Side-chain swaps in a minibinder against PqqD

The starting design is an 82-residue minibinder that lays two helices against a largely helical face of coenzyme PQQ synthesis protein D (PqqD) from Lachnospiraceae. Every structure here is a prediction, and every outcome is judged from the modelled interface rather than measured.

Target: MLVKRIRLKPGYVLLEMGGEFNIFSEADKMNGSLVCMPSINELGIALWALMEKGVDCEGLIRYTMERNGIDEEEAELDVGEFLAKLIHAGIVDCDK

Starting design: SNRLERLKQIIGRYVVKDFLEKPLSEEEADEALRKFKDQIDFLEEIVGPELVREALLEVLEENRERFADSPELFDRIKALVN

Co-folded model of the target and the binder:
């Protein structure tokens, strides 16, 4: 059994602006830097909250299965896509 | 299969995106490869290495001509899969 370590970097917050949720960087206080992704959907909002609580990849996948009524293989892709976007943006670290 | 095609879409949009959109400097290519490695390792852990590698190689082959001016980068990406 592999334990996947994902870590939400400190200094990022999810905020609603104009009816959309976006991720903002607090790490650059003087510039008020904006880390924008394509809009975050309802699943992404829920996964973000779970990641803030320290839920690991297995927990995110299980939550997605229950929330959306889908099997594990489909949930893996949904979680994988969400996290691939965050890794690309530099918001999440993947540790072995 | 449906899983394979969906994974190819994820890889094309979020994993190899930086290599396909514009020419990269050596420093930009190095950074893109580090991000790529992290994303591929993560996807392999979640979805399974065989499907990810199949999807990645198919995406790379479907876009081979976009690397005509940077064949060394194409080879570097493929080397990270193996």

On the binder's first helix, R3 and R6 pair with the target's acidic E76, D78 and E81, while I10, Y14 and D18 follow the target helix toward H88. The second helix brings F42 and I46 against a mostly nonpolar target patch that includes C57, I61, L83 and I87. Each variant is compared with the parent, the best design up to that point.

I46Q, on the second helix, is predicted to be strongly deleterious. The isoleucine rests on target C57, I61 and E76, whereas the glutamine variant has no reliable placement. A polar amide probably suits this greasy spot poorly.

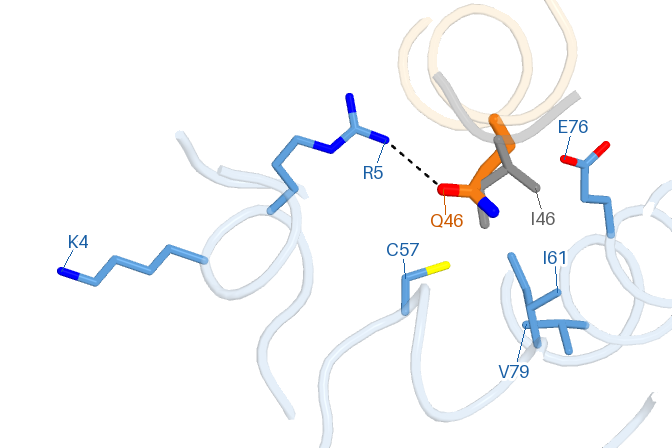
I46Q near target C57, I61 and E76, with the old side chain gray, the new one orange and target residues blue. The close-ups each come from a single predicted structure, whose polar contacts are dashed; some don't hold up in repeat predictions, and the text doesn't count them.

I46N also ranks far worse. The shorter asparagine keeps only target C57, and binder V47 shifts from target E76 to L77. Both amides thus point to a need for nonpolar bulk here.

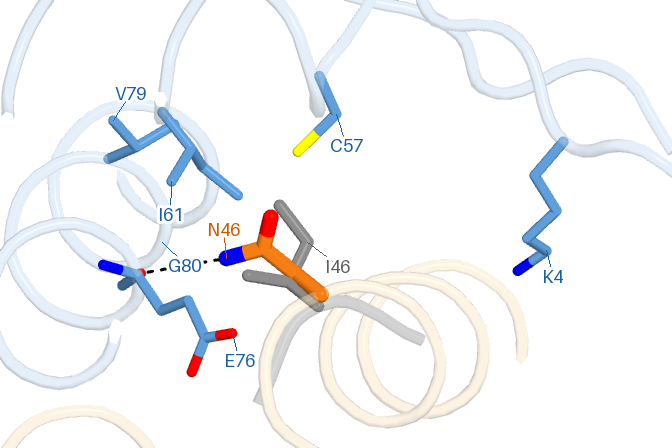
I46N beside target C57, I61 and E76.

With V47N, computed binding drops sharply. The valine lies against target E76, and without it the model cannot settle on a complex. Asparagine is more polar and favors helices less, and either property could matter.

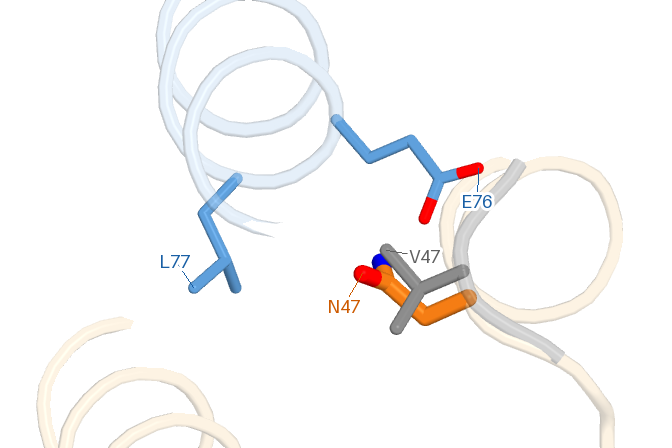
V47N beside target E76 and L77.

D18A, on the first helix, is much less likely to bind, by the model. Alanine cannot make the aspartate's hydrogen bond to target H88, and the pose becomes uncertain, suggesting that this bond anchors one end of the interface.

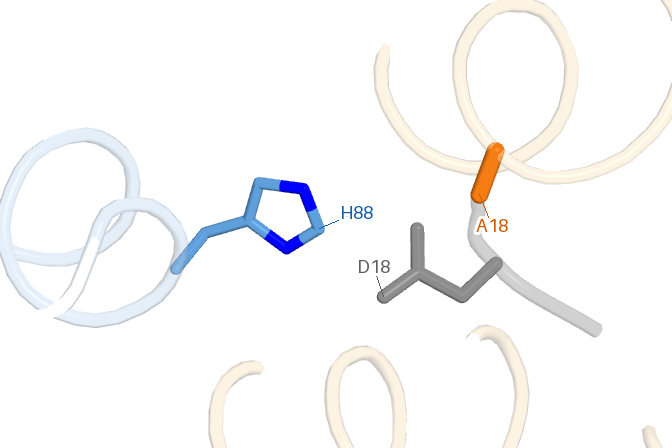
D18A beside target H88.

R3A ranks far below the parent. The arginine lies along target E73 and L77 and forms a salt bridge with E76. Alanine has neither the reach nor the charge, which may be why no dependable pose emerges.

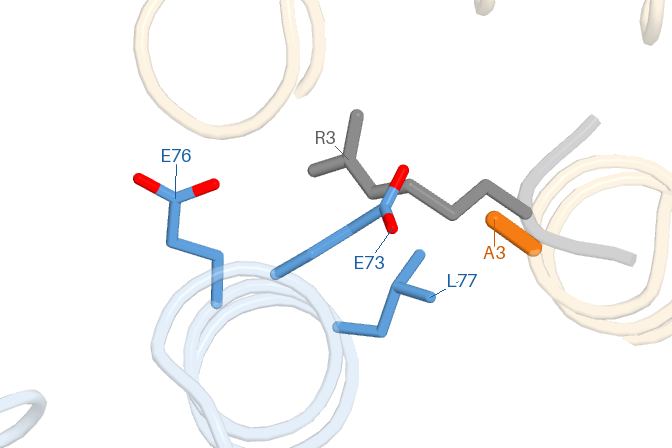
R3A beside target E73, E76 and L77.

Together, I10Y and F42Y are predicted to be highly deleterious. In the parent, I10 touches target E81 and F42 nestles among target I6, C57, L83, I87 and C94. The variant has no clear docking position. A buried hydroxyl at 42 could be costly, but the pair does not separate the effects.

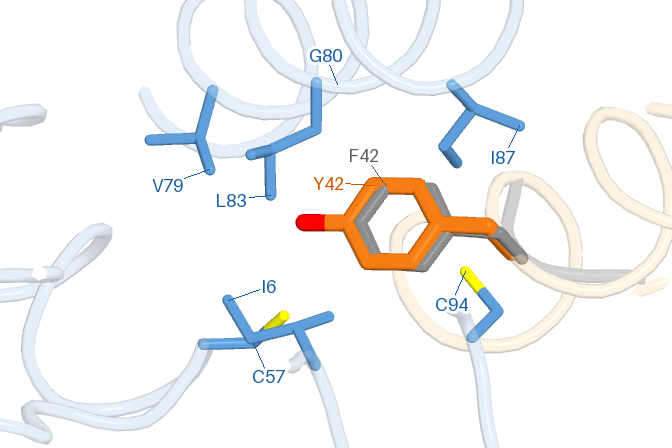
F42Y, laid onto the parent's pose, among target I6, C57, L83, I87 and C94.

Combining I10K with I46Q sends computed binding far down. Neither the contact with target E81 nor the packing on C57, I61 and E76 can be assessed, because the pose is unreliable. I46Q does as much alone, so little is learned about the lysine.

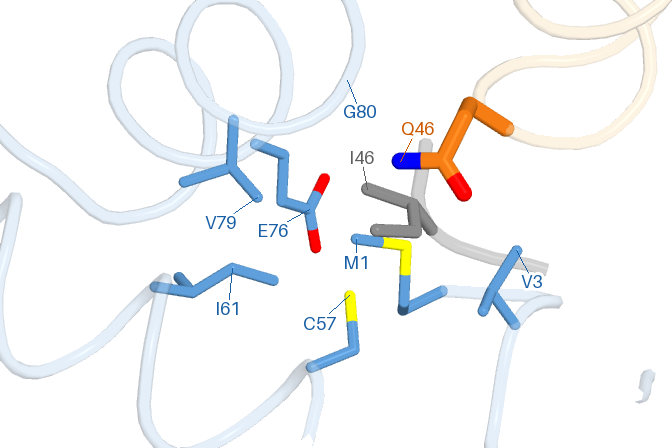
I46Q in the double variant, near target C57, I61 and E76.

I46L ranks better and becomes the parent. Leucine only grazes target C57, I61, E76 and G80, but the interface adjusts around it. Binder R13 gains a salt bridge to target E81 and F42 trades target C57 for G80, while binder L43 and V47 lose their packing on G80 and E76. The benefit may come from this reseating, with position 46 still nonpolar.

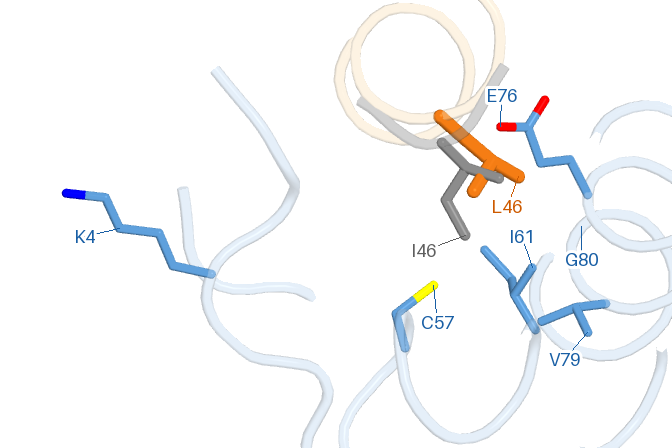
I46L beside target C57, I61, E76 and G80.

Y14Q is predicted to be beneficial and is carried forward. The tyrosine covers target E81, A84 and K85, whereas glutamine meets H88. Binder Q39, F42 and L43 now pack on target A84, although K35 loses its hydrogen bond to the H88 backbone and Q39 leaves I87. Removing the ring plausibly lets the second helix close over the small alanine.

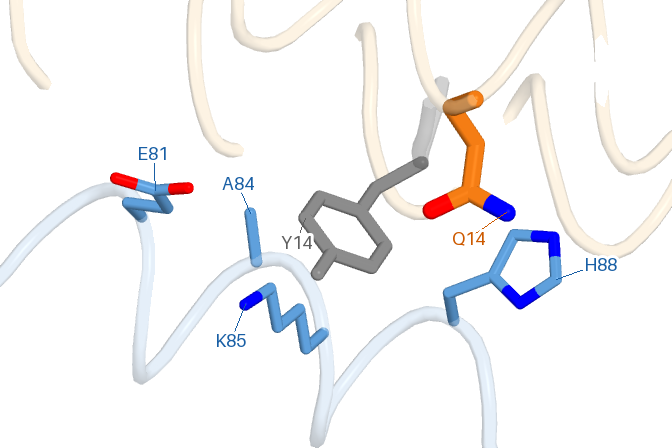
Y14Q beside target E81, A84, K85 and H88.

E45Y is neutral by prediction and is not kept. The glutamate touches target K96 and shares a main-chain hydrogen bond with L2. Tyrosine lies against target K4 and K96 without that bond, and binder F42 loses target V3, so gains and losses may cancel.

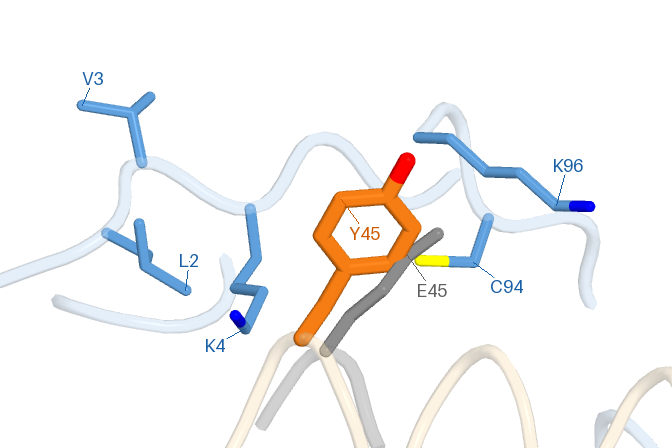
E45Y beside target L2, K4 and K96.

F42V makes binding far less likely in the model. The ring spans target V3, G80, L83, A84, I87 and C94. Valine is probably too small to fill that hollow, and the complex is no longer well defined.

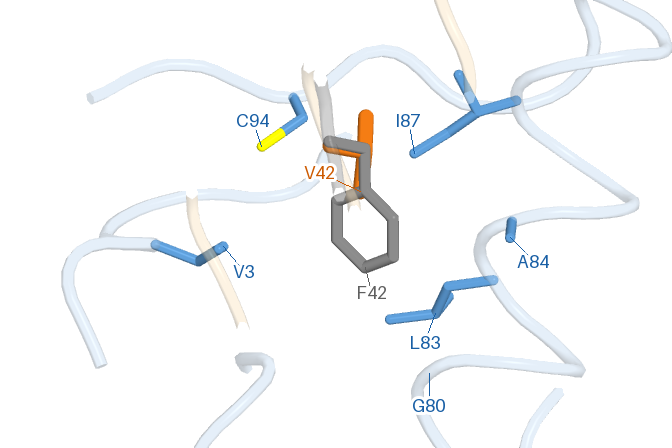
F42V, laid onto the parent's pose, among target V3, L83, I87 and C94.

K35R leaves the ranking about level, and the parent stays. Both long, basic side chains lean on target H88, consistent with a conservative exchange. Binder L46 loses contact with target V3 at no evident cost.

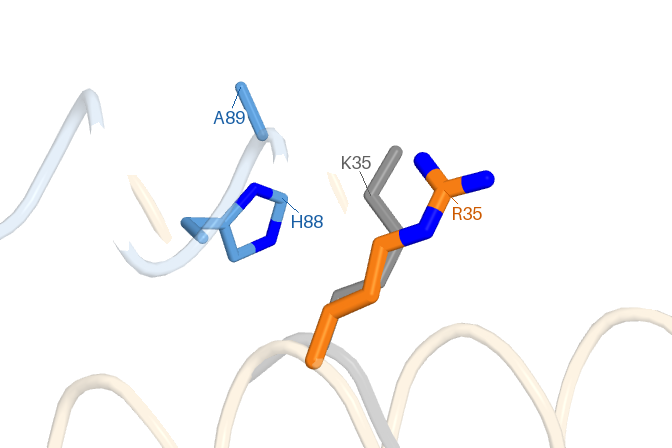
K35R beside target H88 and A89.

Computed binding is essentially unchanged by Q39I, which is not adopted. Isoleucine keeps the packing on target A84 and H88 but cannot hydrogen-bond to the A84 backbone, and binder L43 comes off A84. That bond appears dispensable.

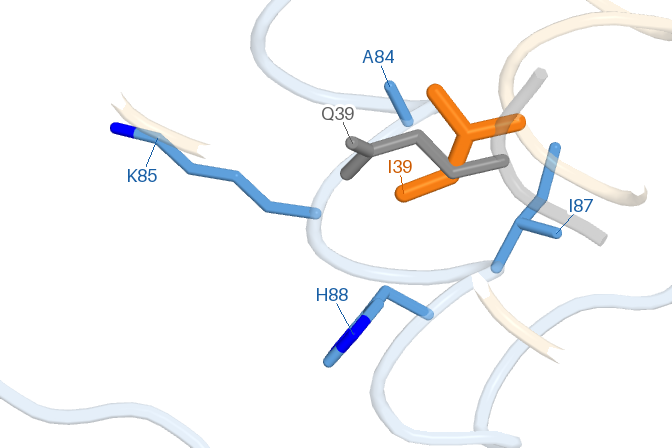
Q39I beside target A84 and H88.

I10N ranks much worse, and the binder docks differently. In place of isoleucine's packing on target E81, asparagine hydrogen-bonds to the backbone of E76 and touches L77. A short polar side chain seems unable to hold the parent's arrangement.

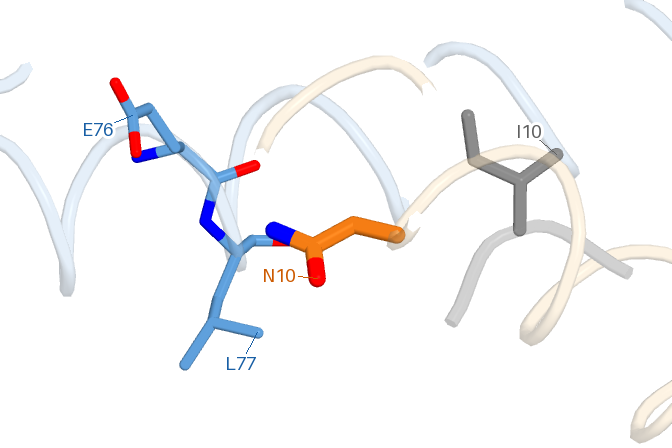
I10N beside target E76 and L77, with the old binder laid onto the new pose.

F42L is predicted to be severely deleterious. The phenylalanine's packing around target L83, I87 and C94 gives way to an unresolved pose. Since leucine and valine are both nonpolar, the site likely needs the ring's size and flat shape as well.

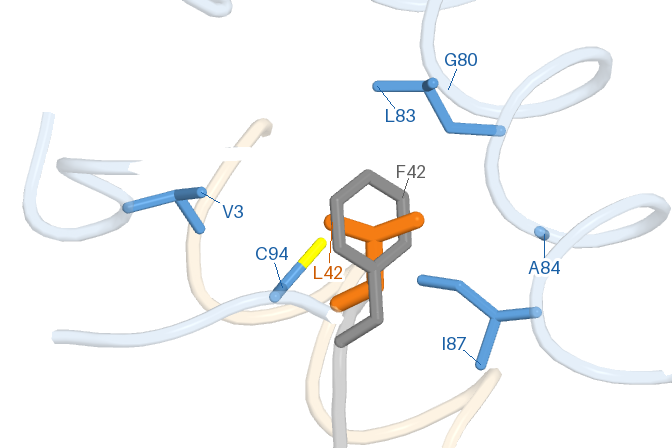
F42L among target V3, L83, I87 and C94.

With R3K and E45K together, computed binding goes up, and both enter the parent. K3 reproduces the arginine's packing on target E73 and L77 and its salt bridge to E76. K45 retains the main-chain bond to target L2 and the contact with K96, adding packing on L2 and hydrogen bonds to the backbone of D95 and K96. The new contacts are at 45, but neither swap is tested alone.

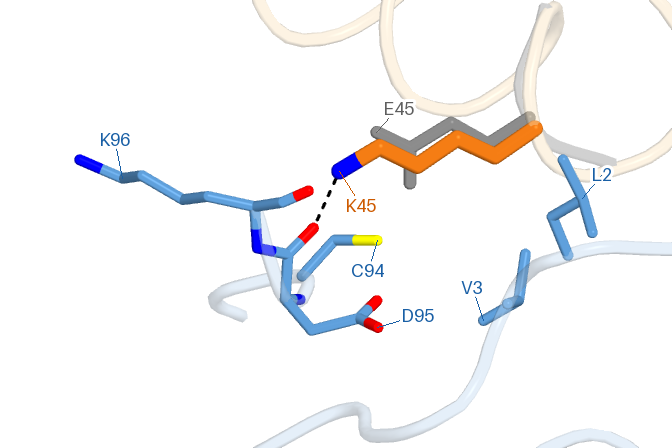
E45K beside target L2, D95 and K96.

The pair Q14T and V47P ranks far worse, with no trustworthy pose. In the parent, Q14 hydrogen-bonds to target H88 and V47 just brushes target E76 and L77. Threonine may be too short and proline may disrupt the second helix, and their effects cannot be told apart.

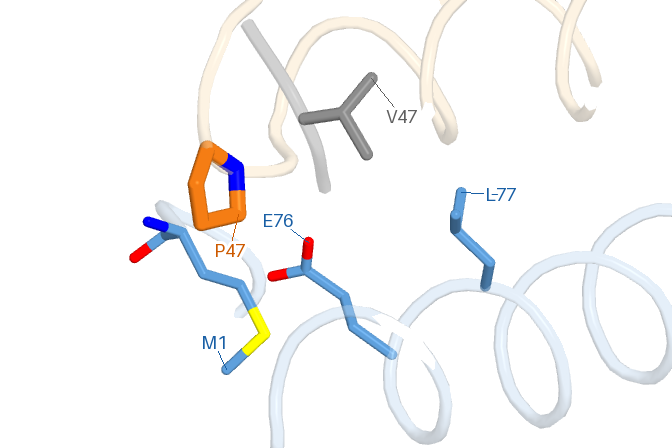
V47P, laid onto the parent's pose, near target M1, E76 and L77.

I10Y alone is about as likely to bind as the parent, by the model, and is set aside. Tyrosine extends the contact from target E81 to A84 and K85, but binder Q14 loses its hold on H88, perhaps an even trade. This tolerance casts suspicion on F42Y in the earlier pair, though the parent has since changed.

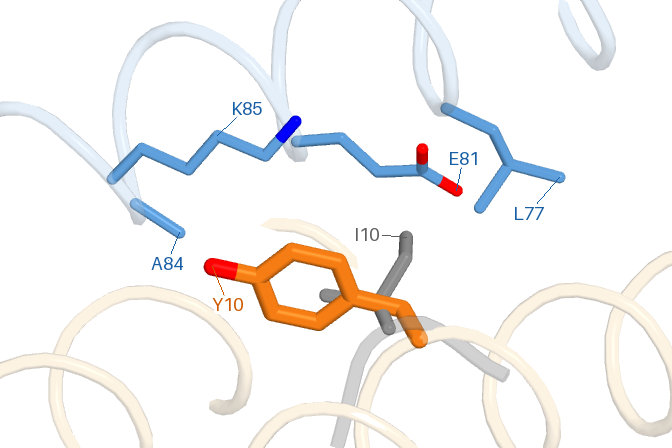
I10Y beside target E81, A84 and K85.

R6L with Q39L is predicted to be deleterious. L6 stays on target L77 but forfeits the salt bridges to D78 and E81, and binder K3 leaves L77. L39 packs on target A84 and H88 without the hydrogen bond. Because Q39I is neutral, the lost charge at 6 is the likelier cause, though it is not isolated.

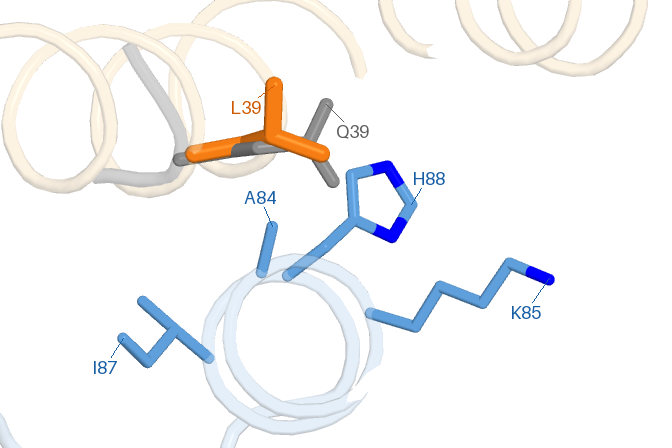
Q39L beside target A84 and H88.

The best design carries R3K, Y14Q, E45K and I46L. It ranks far better than the start, and its interface is predicted with confidence.

Final design: SNKLERLKQIIGRQVVKDFLEKPLSEEEADEALRKFKDQIDFLEKLVGPELVREALLEVLEENRERFADSPELFDRIKALVN

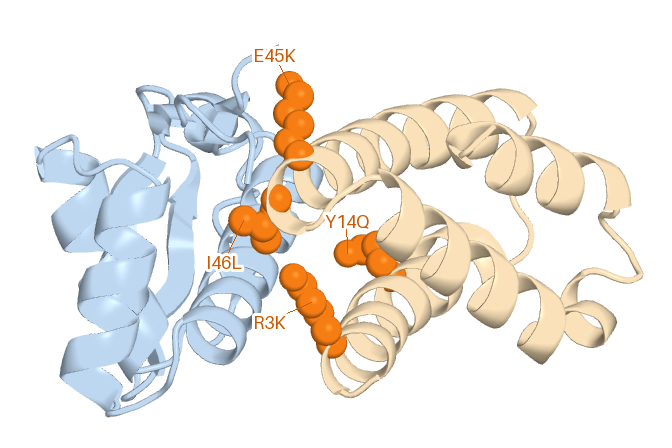
The final complex, with the target pale blue, the binder pale orange and side chains that differ from the start as orange spheres.

For this target, the predictions favor a nonpolar center flanked by charged and polar contacts. The center takes phenylalanine at binder position 42, against target L83, I87 and C94, and a nonpolar residue at 46, where leucine ranks above isoleucine. Position 10 accepts isoleucine or tyrosine over target E81, and valine is the best option tried at 47.

The target's acidic E76, D78 and E81 are best met by long basic side chains at binder positions 3, 6 and 13. Near target H88, the model favors aspartate at 18 and glutamine over tyrosine at 14, while 35 and 39 tolerate some change. Lysine at 45 reaches the backbone at the target's C-terminus, although its benefit is seen only alongside R3K.

The predictions argue against smaller aliphatic residues at 42, amides at 46, asparagine at 10 or 47, and alanine at 3 or 18. On weaker evidence from paired swaps, they also discourage tyrosine at 42, proline at 47 and removing the charge at 6.